# A helical minibinder against an anti-sigma-factor antagonist

A surface that mixes greasy and polar side chains poses a chemical problem: a binder has to cover the first kind without leaving the second short of hydrogen-bond partners. The site on this anti-sigma-factor antagonist from Micrococcales was such a surface, largely helical, with leucines and alanines beside hydroxyl, amide and charged groups.

Target sequence: MTISDLAHGGITHTRNGGGVVIRIWGEVDAALRDDASAAMAAVLADPGPVVIDARDVTFIDSTGLAFILQLHKHGSEESREVVLRDPAPRLTELLELAAVGDLVRVERTPVPPTEQTSQSLSSR

Starting binder, 71 residues: MSVEELIEFVSSLIEYVLNQPGIGEESRKKLEELLEQLEKIVEEYAKRKSDDEIIEEIVKILRSVVSVILN

Co-folded model of the target and the binder:
Amino acid sequence: MTISDLAHGGITHTRNGGGVVIRIWGEVDAALRDDASAAMAAVLADPGPVVIDARDVTFIDSTGLAFILQLHKHGSEESREVVLRDPAPRLTELLELAAVGDLVRVERTPVPPTEQTSQSLSSR
Amino acid sequence: MSVEELIEFVSSLIEYVLNQPGIGEESRKKLEELLEQLEKIVEEYAKRKSDDEIIEEIVKILRSVVSVILN
Repeated sequence: MTISDLAHGGITHTRNGGGVVIRIWGEVDAALRDDASAAMAAVLADPGPVVIDARDVTFIDSTGLAFILQLHKHGSEESREVVLRDPAPRLTELLELAAVGDLVRVERTPVPPTEQTSQSLSSR
Repeated sequence: MSVEELIEFVSSLIEYVLNQPGIGEESRKKLEELLEQLEKIVEEYAKRKSDDEIIEEIVKILRSVVSVILN
């Protein structure tokens, strides 16, 4: 069931016994404020590494950038690893424009061959 | 990013940070100064400067706002 019929993106989080994985996708903007707050609360409540999985982000506005930067700042202050996973070029370009491309740690994962059938490179 | 999109992006970022609970007075004052700088740049854009020059100025403001967020 799609609770967010009119939302064009999402933020969710999962705790995995020693860290937090935050998934963001679609259009990441102020409509996701409550979900972003819930993810931040989970990070504040649980120590361990934080992963921001951004593989399916199509758009990000200033509130989305602020969310990523606030997570990064928290990690720096608490000596917690915070990584941004699989950002699209658009997000990477925004980070460079903001002069934080070398500060926000980026991780890349390979795409399994069988899953590329949905649209290998079609979203370029 | 167009000049107009960048202006809106940076303006929205400043307003977002200004509305965060617990923002310190020093940070508030700096953000208000950055917003004033942005407003001046917008006024000058209509009259004198090329898109590239305006973009450079706004990017400097964006980076200053990001520095406030990270400190």

All structures and binding effects described here came from prediction, not measurement.

In the starting model, binder helix 1 laid Phe9, Leu13 and Tyr16 against the region around target Ser62. Binder helix 3 ran across target Leu69, Leu97 and Ala98. A script chose the mutations, and each step was built on and compared with the baseline, the best design up to that point.

## Helix 1 and the positions outside the interface

With S12N, the first step, predicted binding held steady. Binder Ser12, on helix 1, only grazed target Ser62, and the longer amide of Asn12 did the same. This rim position seemed to accept either small polar group, and the baseline stood.

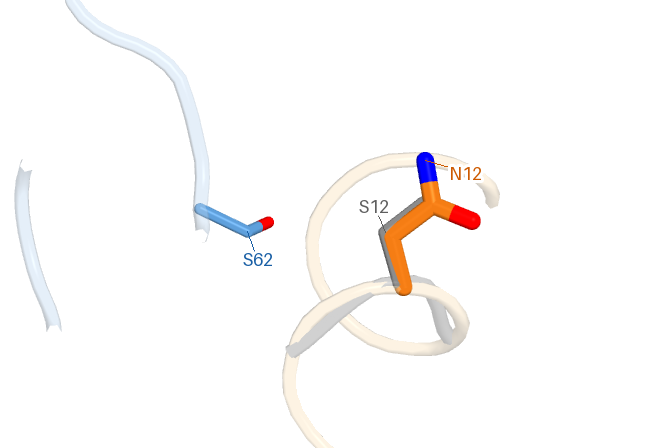
S12N beside target Ser62, with the old side chain gray, the new one orange and target residues blue, as in all close-ups. Dashes in these pictures mark polar contacts in a single prediction; the text counts only contacts that most of the models share.

Step 2 combined F9L, L13T, Q20T and R63I, which were predicted to make the binder bind much worse. No reliable bound structure emerged. In the baseline, Phe9 had covered target Asp61, Ser62, Leu65 and Leu94, Leu13 had rested on Ser62, and Gln20, in a loop, had brushed Gln70. Binder Arg63, on helix 3, had hydrogen-bonded to the backbone of target Leu97 and lain against Ala98 and Ala99. Both helices were altered at once, so no single mutation could be blamed.

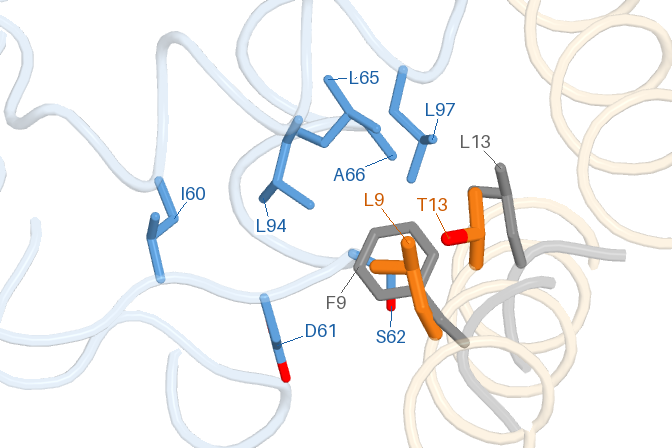
F9L and L13T with target Asp61, Ser62, Leu65, Ala66 and Leu94.

The modelled interaction was essentially unaffected by K30R in step 3. The mutation swapped one positive side chain for another on binder helix 2, and neither kept any contact with the target. It was not retained.

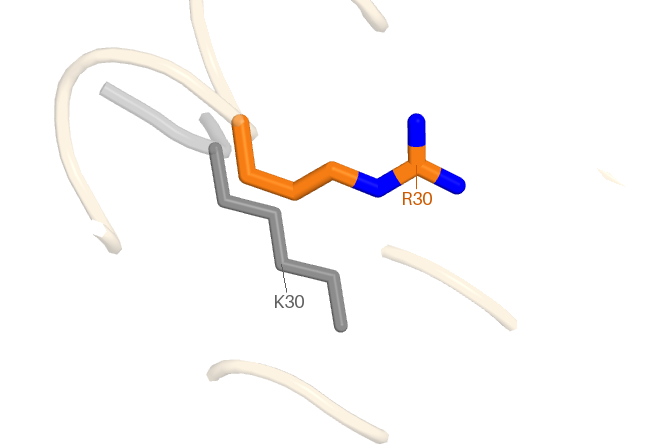
K30R, with no target residue near enough to draw.

In step 4, S12N, E33S, I41V and E44K together were computed to be favorable for binding, and this variant became the baseline. Asn12 again just grazed target Ser62, while the other positions, all on helix 2, stayed clear of the target. The set removed negative charge and trimmed a hydrophobic side chain, but the contacts did not explain the gain. S12N had been neutral alone, and the others were never separated.

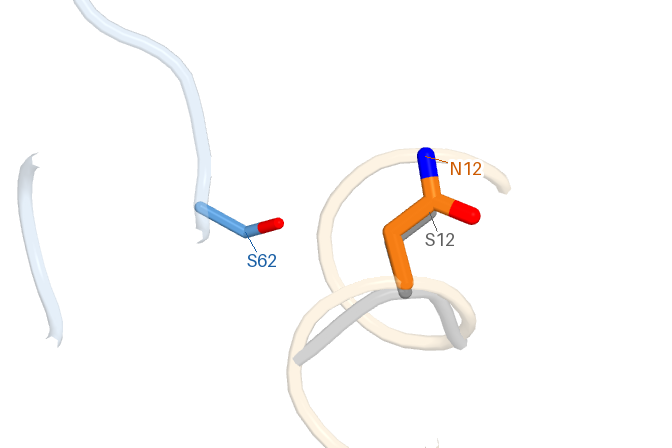
S12N and target Ser62.

## Helix 3 and the leucine-rich patch

Step 5, L62I, gave a binder predicted to hold the target more loosely. Binder Leu62 had touched target Leu97 and Ala98, whereas Ile62 reached only Leu97. Isoleucine branches closer to the backbone, which probably suited this patch less well. Elsewhere, binder Phe9 gained a backbone hydrogen bond to target Ser62 and binder Ile69 met target Ala66, but the mutation was set aside.

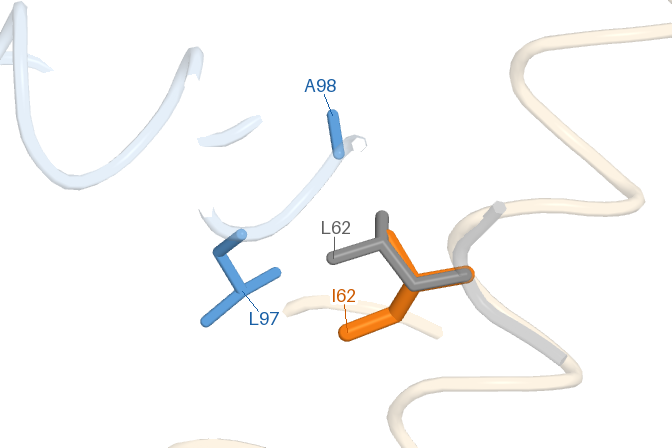
L62I against target Leu97 and Ala98.

The variant with L6I, L13R, R63K and L70I, step 6, was expected to engage the target far less strongly than the baseline. It had no dependable docked position. Previously, binder Leu6 had skimmed target Leu97, Leu13 had met Ser62, Arg63 had bonded to the Leu97 backbone, and Leu70 had leaned on Leu69. L13R was the sharpest chemical change, putting a charge in place of a hydrocarbon, but this step could not isolate it.

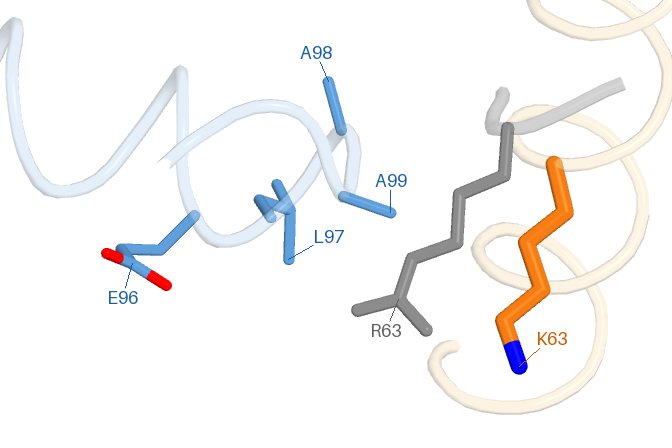
R63K, with the variant laid onto the earlier design's pose, near target Glu96, Leu97, Ala98 and Ala99.

With V66M in step 7, predicted binding weakened sharply. Binder Val66, on helix 3, had touched target Leu69, and Met66 extended to Leu65, Ala98 and Val100 as well. Those partners were chemically suitable, so the contacts alone did not account for the loss. Possibly the long, flexible side chain crowded a space that compact valine already fitted.

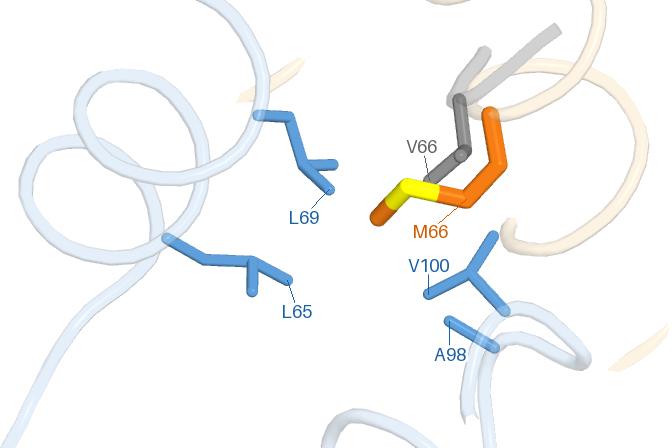
V66M among target Leu65, Leu69, Ala98 and Val100.

## The aromatic side chains of helix 1

Y16D, in step 8, made the binder bind much worse in the prediction. Binder Tyr16 had lain on target Ala66 and hydrogen-bonded to Gln70. Asp16 instead formed a salt bridge with target Arg33 and hydrogen bonds to Ser62 and Thr63. Across the interface, binder Val59 lost target Leu97 and binder Leu70 picked up target Leu103, suggesting a shifted fit. The new polar bonds apparently could not replace the ring's coverage and reach.

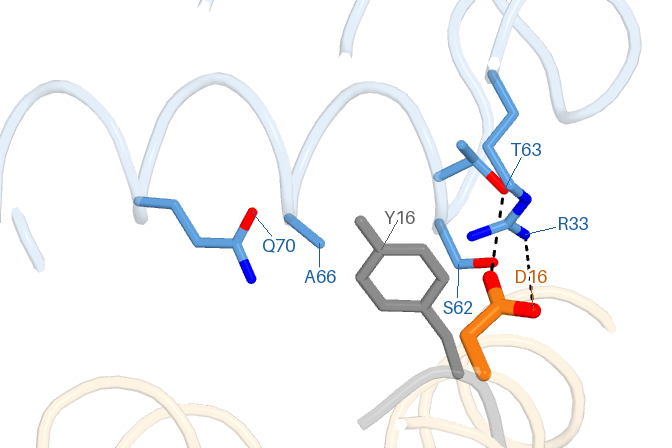
Y16D with target Arg33, Ser62, Thr63, Ala66 and Gln70.

In step 9, which brought F9Y, L13I, L62Y and R63H, the modelled interaction suffered badly. The binder could not be placed with confidence. The mutations altered both the helix 1 contacts around target Ser62 and the helix 3 contacts with Leu97 and Ala98. An added hydroxyl, shifted branching, extra bulk or the loss of arginine could each have contributed.

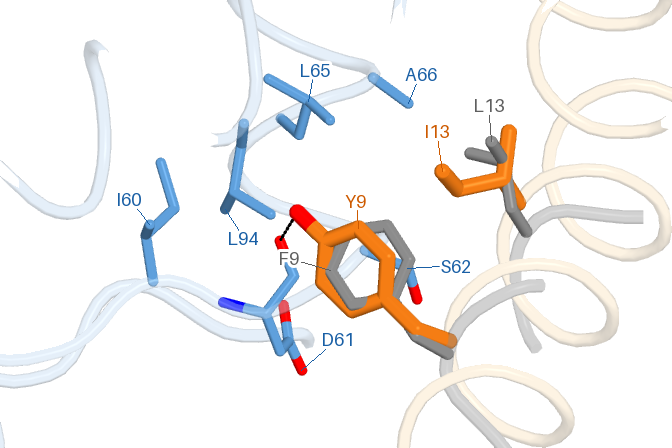
F9Y and L13I with target Asp61, Ser62, Leu65, Ala66 and Leu94.

Step 10 tested F9L alone, and its computed effect was unfavorable. Binder Phe9 had spanned target Asp61, Ser62, Leu65 and Leu94, but Leu9 kept only Ser62. Binder Leu13 gained target Ala66, while binder Val59 lost target Leu97. Being hydrophobic was apparently not enough here, since leucine lacked the ring's breadth.

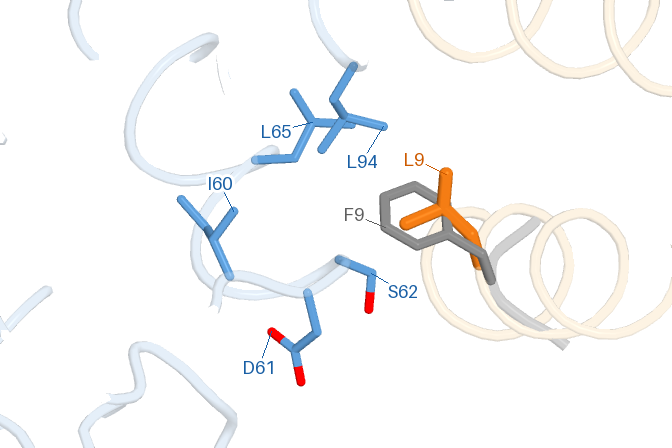
F9L with target Asp61, Ser62, Leu65 and Leu94.

## Helix 3, the loop before it, and position 9

I58T, in step 11, was predicted to bind the target more tightly and was carried forward. Neither Ile58 nor the smaller, more polar Thr58 made lasting contact with the target, although the position on helix 3 adjoined the interface residue Val59. Any effect was presumably indirect, and the contacts offered no explanation.

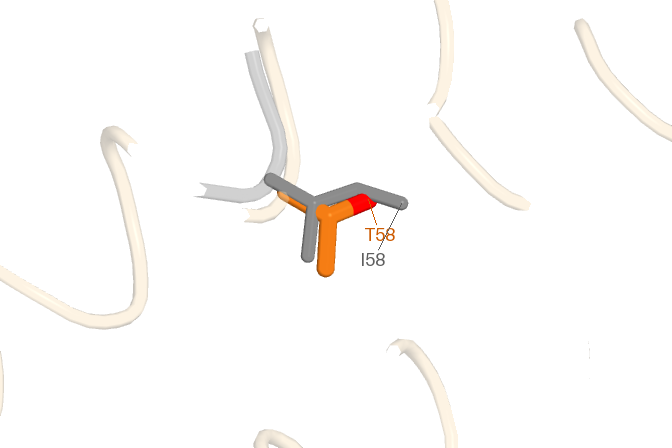
I58T, with no target residue within drawing range.

The F9S variant of step 12 was modelled as engaging the target far less strongly than the new baseline. No trustworthy complex was obtained. Serine left only a small hydroxyl-bearing side chain where the ring had covered target Leu65 and Leu94, which probably removed an anchor for helix 1.

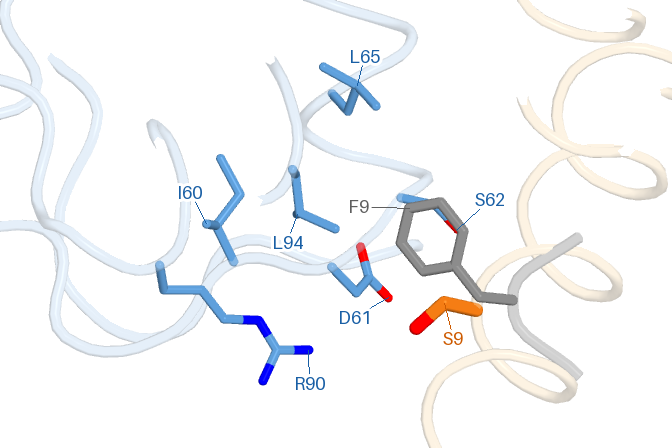
F9S with target Asp61, Ser62, Leu65, Arg90 and Leu94.

With V66M in step 13, now on the baseline containing Thr58, predicted binding again weakened greatly. Met66 once more reached beyond target Leu69 to Leu65, Ala98 and Val100, and binder Leu70 also met Val100. The repeat supported the view that extra contacts did not amount to a better fit here.

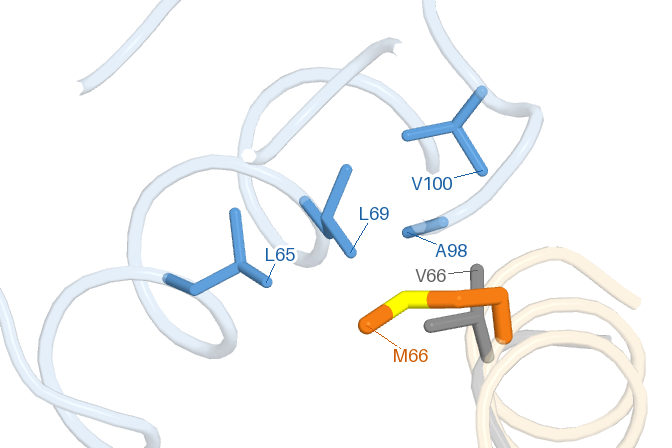
V66M with target Leu65, Leu69, Ala98 and Val100.

Step 14, R48G, was predicted to make the binder bind better, and it became the baseline. Position 48, in the loop before helix 3, had no sustained contact with the target as either residue. The only interface change was that binder Arg63 lost a hydrogen bond to the backbone of target Glu96, which did not explain a gain. Glycine may have eased the turn, though that remained conjecture.

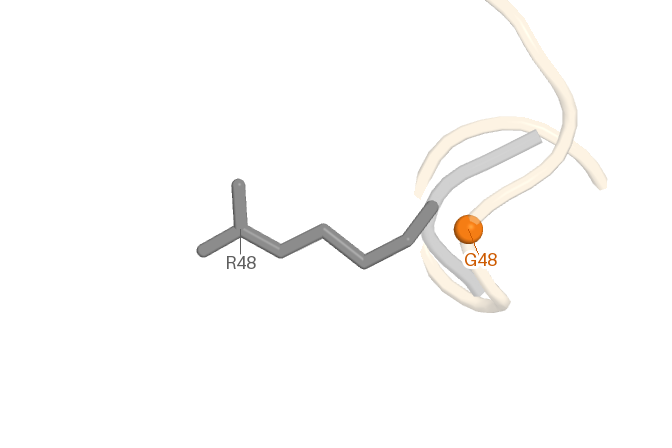
R48G, with no target residue close enough to show.

## Helix 1 over target Ser62

With L13R on its own in step 15, the computed interaction suffered severely. Binder Leu13 had rested against target Ser62, and the arginine variant found no convincing binding mode. A long, charged side chain was probably hard to accommodate there, and this mutation might have sufficed to cause the loss in step 6.

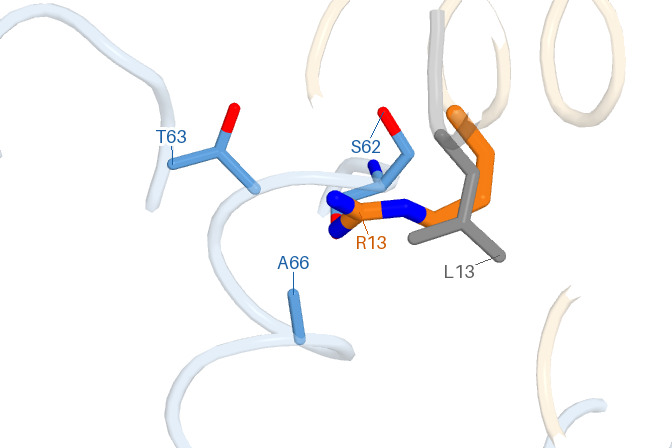
L13R near target Ser62, Thr63 and Ala66.

F9Q, in step 16, was strongly unfavorable for predicted binding. Binder Gln9 still touched target Asp61 and hydrogen-bonded with Ser62, but gave up Leu65 and Leu94. Elsewhere, binder Glu5 formed a salt bridge with target Arg90, Gln20 bonded to target Gln70, and Leu70 met target Leu103. Binder Ile69 lost both target Leu69 and its backbone hydrogen bond to Lys73. As at position 16, added polar bonds did not seem to repay lost nonpolar coverage.

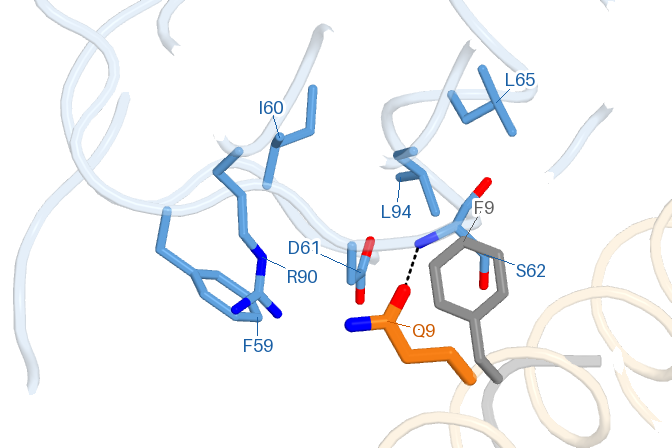
F9Q with target Asp61, Ser62, Leu65, Arg90 and Leu94.

Step 17, L13N, was predicted to bind the target much more loosely. Leu13's contact with target Ser62 gave way to no credible bound arrangement. Asparagine is uncharged and near leucine in size, so together with L13R this suggested a need for nonpolar character, even opposite a serine.

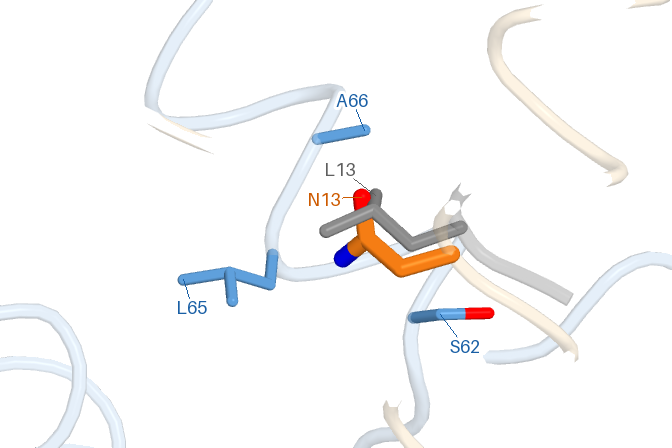
L13N near target Ser62, Leu65 and Ala66.

## The whole interface

The best design came from step 14 and carried S12N, E33S, I41V, E44K, R48G and I58T. It was predicted to bind far better than the starting binder, with a confidently modelled interface.

Final sequence: MSVEELIEFVSNLIEYVLNQPGIGEESRKKLESLLEQLEKVVEKYAKGKSDDEIIEETVKILRSVVSVILN

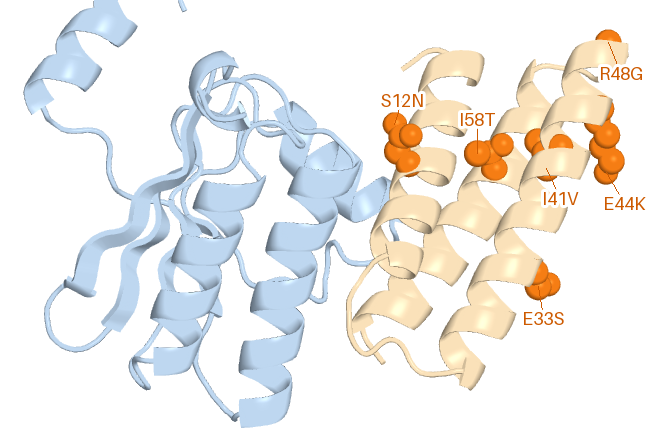
The final complex, with the target pale blue, the binder pale orange and side chains that differ from the start as orange spheres.

## What this target wants

On binder helix 1, the predictions favored a broad nonpolar ring, Phe9, over target Leu65 and Leu94, and nonpolar Leu13 against Ser62. They also favored Tyr16, covering target Ala66 and reaching Gln70 for a hydrogen bond.

On helix 3, they preferred Leu62 to isoleucine against target Leu97 and Ala98, and compact Val66 to methionine against Leu69. Binder Val59, Ile69 and Leu70 added hydrophobic contact, while Arg63 and the backbone of Ile69 supplied hydrogen bonds, but none of these was mutated alone.

The predictions argued against small or polar replacements at position 9, polar ones at 13 and aspartate at 16, even when new hydrogen bonds or salt bridges appeared. They favored keeping the main contact residues intact and varying positions outside the interface, where the gains arose for reasons the contacts did not reveal.